Mutating a minibinder against a bacterial phosphodiesterase

The target is a bacterial phosphodiesterase, or possibly one domain of it. Its sequence is: METVRVFAAQPAAEALVLAHRGLWRERAHGNTPAALEAALVAGFGVETDVRDCRGELVISHDMPTGREQRFEDFLDCYVATGSTAPLAINVKADGLAAPIRAALDSHGIDDFFCFDMSVPDARGYAALGMRFFARLSELEPRSPLADRADGIWLDAFEGTWFDAALIREWLDRGRDVCVVSPELHGRPHEPLWALVRGCLSPPGGVAGRLMLCTDLPEEFVGVNA

The binding site combines an N-terminal loop around V6 and F7, a loop carrying L23 and R25, and a helical surface that includes H29, A34, E37, V41 and T81. It offers both nonpolar patches and charged groups.

The binder is a helical protein of 63 residues that starts as: MSEDYLIALALVYGNERNKEKAKELVKEKGLTKEDLYELLKEAFKYNPERAKEAFDEAYEVIK

This is the structural model for those sequences.
């Protein structure tokens, strides 16, 4: 059954800001259908968490209870809103490469990446030609997956350990970089946002895209932008 | 989810383009203030104060 579009397809966004678990005002409402859908109509990219439950893909950070939104229902909304913004799919269980690929293919969604898979599980993503990002952090500053990945999920749990040069190195190689905003880990965002804004450049040439995953997407872009 | 629901969310959260399209769709479909409020109450059923704020924001867009 073909998914109905409510809004026409949108041009690619200039700034690549991903709403962490959607657009919400209270943390408890992240990953709800309303939060994810609000982010899509606002024109943000979306980061969300995917698991399996009883043979189906569901949106959930924690082990499912059986009441979770189906991943395919979220994808229906992505199409219905006309979004072309990036989807960052945090994979919370092994063995989901094939069903995730099938769901994305059936919705015609191309601007996505999967991340946070174990190294053994990531082999299945590579074999299917799935776009995936390798995580780097101060606890794992190098990864055997990084040279094979389509991009870098650049995280910092305790403090920013990277600088603009590291970000530019990956972008100049043609790899996308998604920086994790510090408030996701309870730290102030202002220093990191300044660093990220200093690295932003228009799309073009062979350089990769710079993205930011944040709890505060409206603040990052400004309500007037 | 329904088209009407997405229209209501777009009045509140939509970028400029989606808000303008949502305004057109409200008129084309004949969605009333009461319809929009009921849709936003469902969207924010665990937060009635937010539902009311969202409706006030949506109403400012359509009036």

Nothing here is measured: all structures and effects on binding come from computation. Each variant carries one mutation in the binder and is compared with the working design, the best one up to that point.

Binder I7, in helix 1, grazes the target's V6 and F7. If I7P is the only change, does predicted binding stay the same?

Result: No, it falls sharply, and the model finds no reliable placement for the binder. Proline cannot donate a backbone hydrogen bond, so it probably distorts the helix that supplies much of the interface. The starting sequence remains the working design.

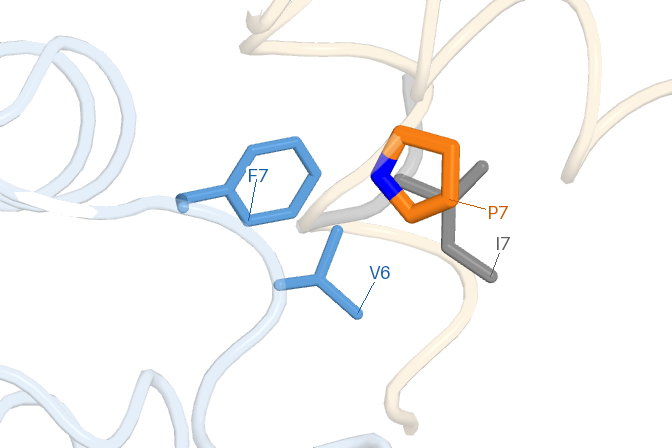
The I7P mutation near target V6 and F7, with the old side chain in gray, the new one in orange and target residues in blue. Throughout, dashed lines are the polar contacts of just the one model drawn; some don't hold up in repeat predictions, and the text doesn't count them.

Binder Y5, in helix 1, lies against the target's E37 and hydrogen-bonds to it. Should we expect Y5R to leave binding intact, or change it?

Result: Change it, much for the better, according to the model. R5 forms a salt bridge with E37. Arginine can donate hydrogen bonds as tyrosine does, and its positive charge likely makes it the better partner for a carboxylate. Y5R enters the working design.

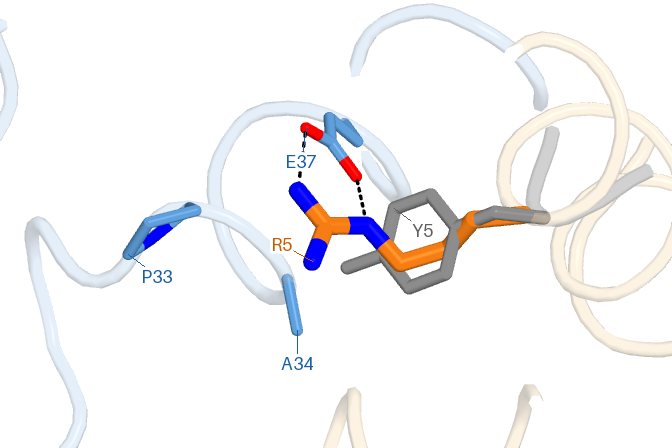
The Y5R mutation with target P33, A34 and E37.

Binder N18, in helix 2, rests on the target's F7 and hydrogen-bonds to the backbone of target V41. How does N18Q rate as a modification?

Result: Very harmful to predicted binding, so N18 stays. Q18 bonds to the backbone of F7 instead. Binder M1 and N47 gain contacts with target E37 and H29, but binder E3, L6 and A10 lose theirs with target V6, E37 and V41. The amide is the same, yet one extra methylene seems enough to unseat helix 1.

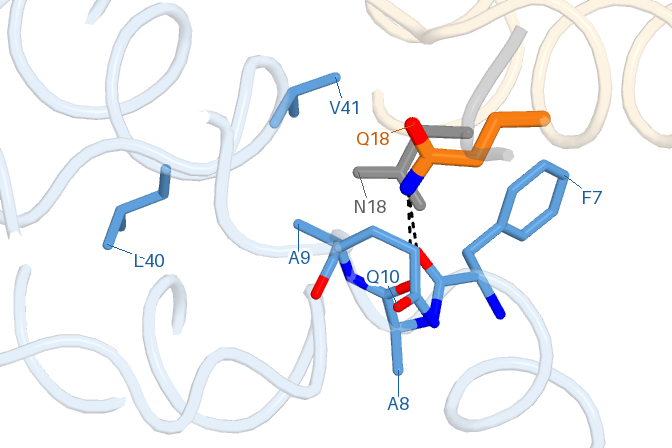
The N18Q mutation with target F7, A8, A9, Q10, L40 and V41.

Binder R17, in helix 2, hydrogen-bonds to the backbone of target A9 and leans on target P11. Would R17Q help or hurt the interaction?

Result: Neither, really, as predicted binding is about the same. Q17 only brushes target A8, which suggests that the arginine's contacts contribute little. The working design keeps R17.

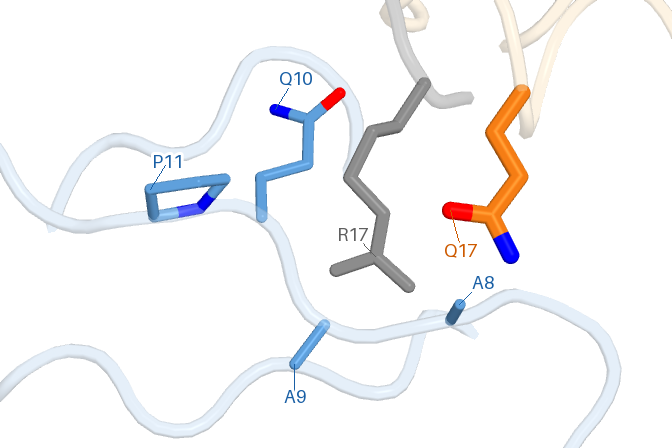
The R17Q mutation with target A8, A9, Q10 and P11.

Is R17P, which replaces that same arginine against target A9 and P11, expected to keep, gain or lose binding?

Result: It is likely to keep it, at about the same predicted level, and is not adopted. P17 just reaches target Q10, while binder N47 gains a hydrogen bond to target E26. Position 17 lies near the start of its helix, where proline is usually easier to accommodate than in the middle.

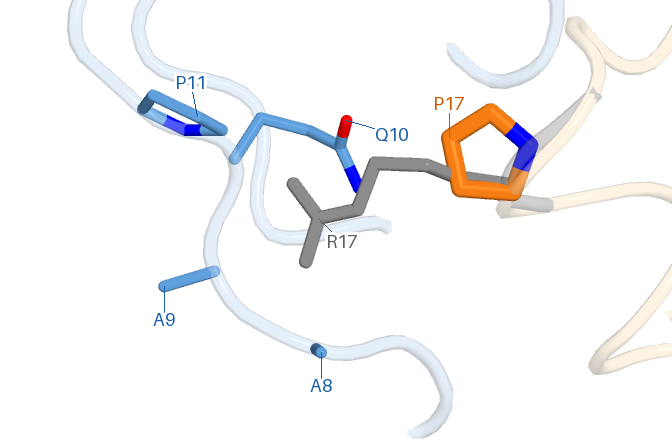
The R17P mutation with target A8, A9, Q10 and P11.

Binder L25, in helix 2, has only glancing contact with the target's V6 and F7. With L25F as the sole difference, does predicted binding hold steady?

Result: No, it drops steeply, and no trustworthy complex emerges. The contacts do not explain this, though a rigid ring may crowd the binder's own helices or the target's loop. L25 is retained.

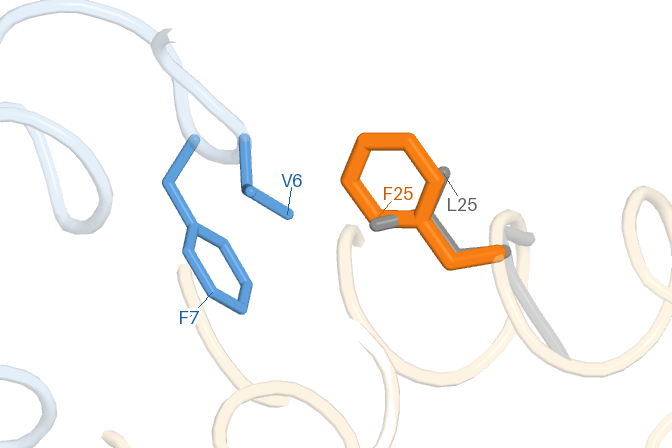
The L25F variant laid onto the working design's pose, with target V6 and F7.

Binder N15, in the loop after helix 1, sits against target A42 and shares a backbone-to-backbone hydrogen bond with target V41. Should we expect N15M to preserve binding, or alter it?

Result: Alter it, much for the worse, in a prediction that leaves the binder's position uncertain. Methionine has the same backbone groups, but asparagine favors turn geometries and can cap a helix, so it may be what holds this loop in register. N15 stays.

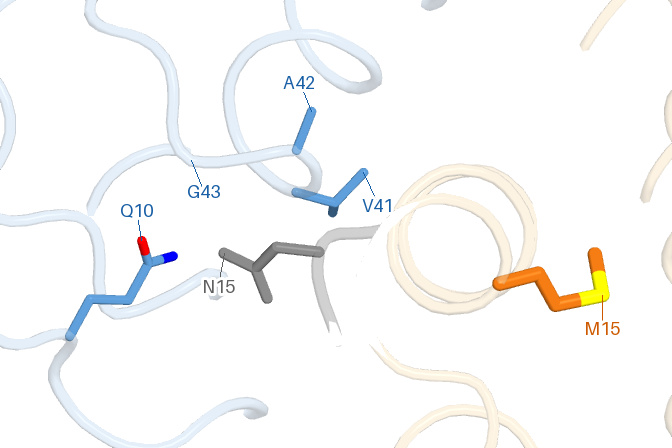
The N15M variant laid onto the working design's pose, with target Q10, V41, A42 and G43.

Binder E53, in helix 4, forms a salt bridge with the target's R25. How should E53I be rated?

Result: Strongly harmful, most likely, and the model cannot settle on a bound arrangement. Isoleucine cannot pair with R25, and removing the negative charge may also worsen the repulsion between R25 and the binder's nearby R50. E53 is kept.

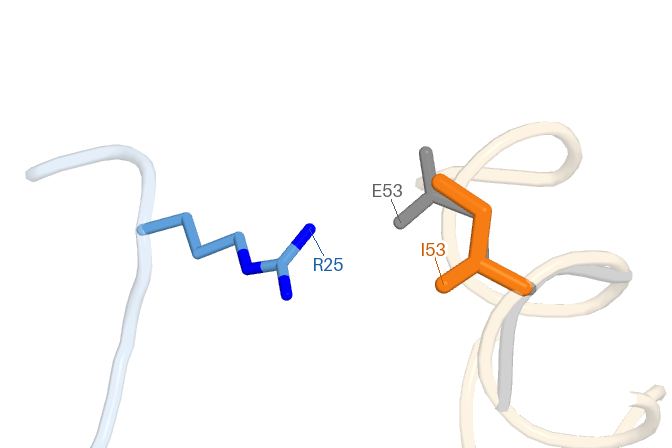
The E53I variant laid onto the working design's pose, with target R25.

Binder E3, early in helix 1, packs against the target's V6. Would E3S help or hurt?

Result: Hurt, badly, by the model's estimate, with no dependable binding mode. Serine may be too short to cover V6, and it gives up a negative charge that suits the start of a helix, though neither clearly explains so large an effect. E3 remains.

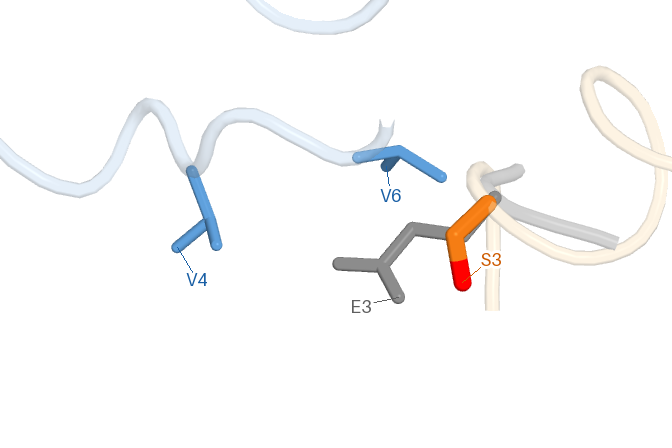
The E3S variant laid onto the working design's pose, with target V4 and V6.

Binder A43, in helix 3, is in faint contact with the target's A34. Is A43V expected to keep, gain or lose binding?

Result: It is predicted to lose a great deal, and the binder has no convincing placement. Valine's branched side chain is bulkier and less suited to a helix, so it may disturb a tight fit, but the contacts alone do not say. A43 is left in place.

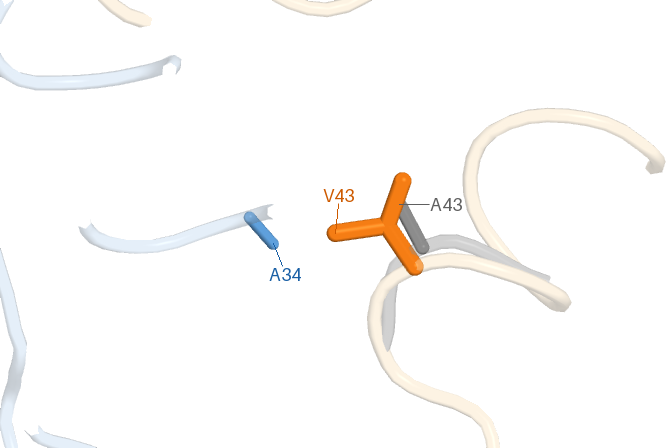
The A43V variant laid onto the working design's pose, with target A34.

Binder A10, in helix 1, nestles against the target's F7 and V41. If A10F is the only difference, is predicted binding unchanged?

Result: No, it is far weaker, so A10 stays. F10 still touches both residues, but binder L6 leaves target E37 and binder R17 loses its bond to target A9. Binder E3 shifts from target V6 to T3, and binder M1 gains contact with E37. The ring appears to wedge the binder out of position.

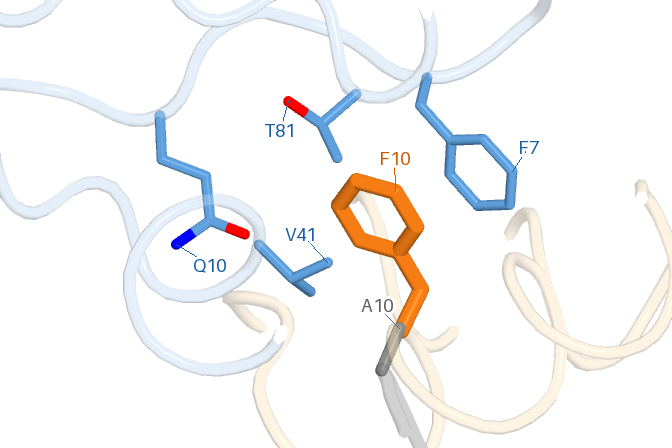
The A10F mutation with target F7, Q10, V41 and T81.

Binder A22, in helix 2, lightly touches the target's F7. Should we expect A22E to leave binding intact, or change it?

Result: Change it, greatly for the worse, with no well-defined complex predicted. A larger, charged side chain is probably hard to house between the binder's helices and an aromatic ring. A22 is retained.

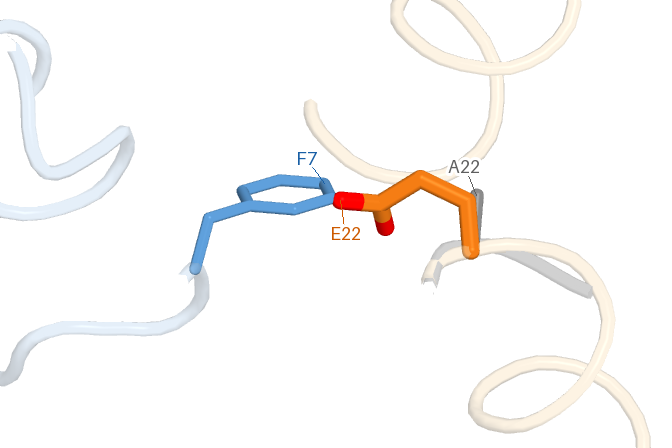
The A22E variant laid onto the working design's pose, with target F7.

Binder L6, in helix 1, packs against the target's E37 and T81. How does L6S rate?

Result: Very harmful in the prediction, and L6 is kept. S6 touches target V6 and hydrogen-bonds to E37, but no longer reaches T81. Farther off, binder R17 loses its bond to target A9, and binder R50 and E53 lose contact with target R25. Leucine's nonpolar bulk probably seats the binder in a way a new hydrogen bond cannot replace.

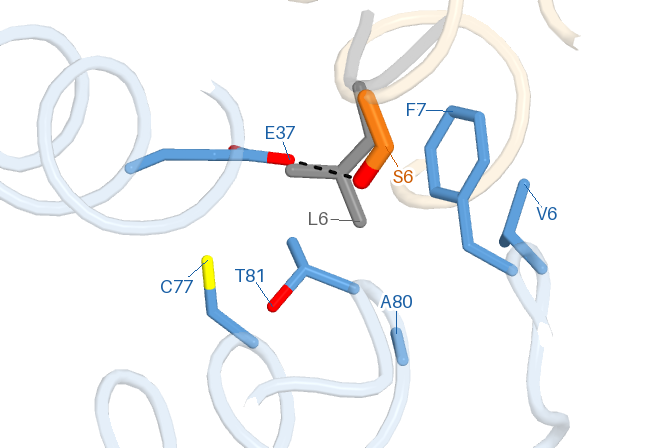
The L6S mutation with target V6, F7, E37, C77, A80 and T81.

Binder N47, in the loop before helix 4, rests against the target's H29. Would N47D help or hurt?

Result: Help, as predicted binding improves. D47 rests on H29 just as asparagine does, so the contacts do not explain the gain. A negative charge may suit the neighborhood of target H29 and R25, or steady the start of helix 4. N47D joins Y5R in the working design.

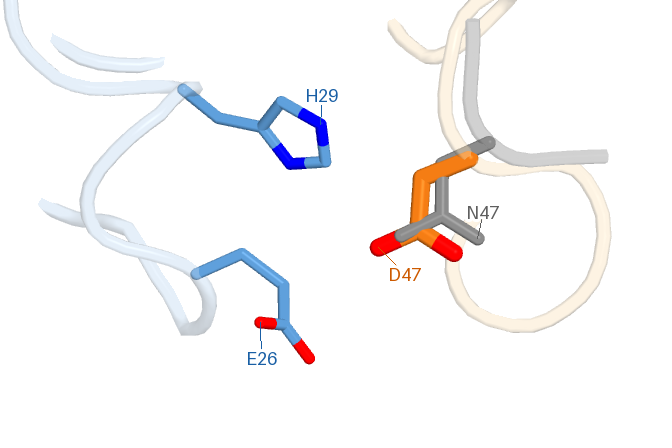
The N47D mutation with target E26 and H29.

In this working design, binder R17 lies against target A8 and hydrogen-bonds to the backbone of target A9. Is R17Q expected to keep, gain or lose binding here?

Result: It is likely to keep it, with a prediction about level with the working design. Q17 only skims target A8 and Q10, and binder E57 loses its salt bridge with target R25. Position 17 again seems to matter little, and the mutation is not carried forward.

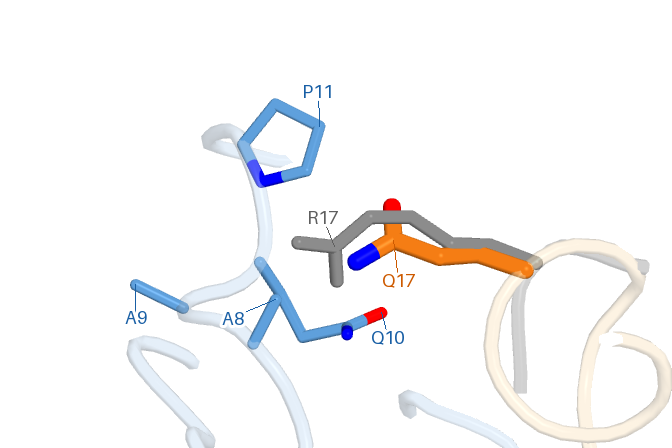
The R17Q mutation with target A8, A9, Q10 and P11.

The best design overall is Y5R/N47D, with a confidently modelled interface and far better predicted binding than the start. Its sequence is: MSEDRLIALALVYGNERNKEKAKELVKEKGLTKEDLYELLKEAFKYDPERAKEAFDEAYEVIK

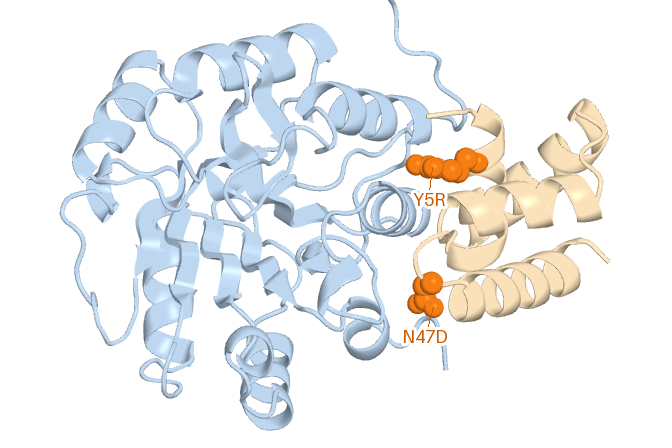
The whole final complex, with the target in pale blue, the binder in pale orange and the side chains that differ from the start as orange spheres.

For this target, the predictions favor matched charges: arginine at binder position 5 for target E37, glutamate at 53 for target R25, and aspartate at 47 beside target H29. They favor nonpolar side chains of the right size, with leucine at 6 against target E37 and T81 and a small alanine at 10 against target F7 and V41. Asparagines at 15 and 18 hydrogen-bond to target Q10 and the V41 backbone, and glutamate is preferred to serine at 3, by target V6. Binder L9, Y13, K21, F44 and Y46 also line the modelled interface, but their importance is untested.

Position 17 tolerates both glutamine and proline. Elsewhere, the predictions argue against proline within helix 1, longer side chains at 15 or 18, serine at 6 and loss of the charge at 53. They also disfavor the bulkier residues tried at 10, 22, 25 and 43, so light contact with the target should not be read as room to spare.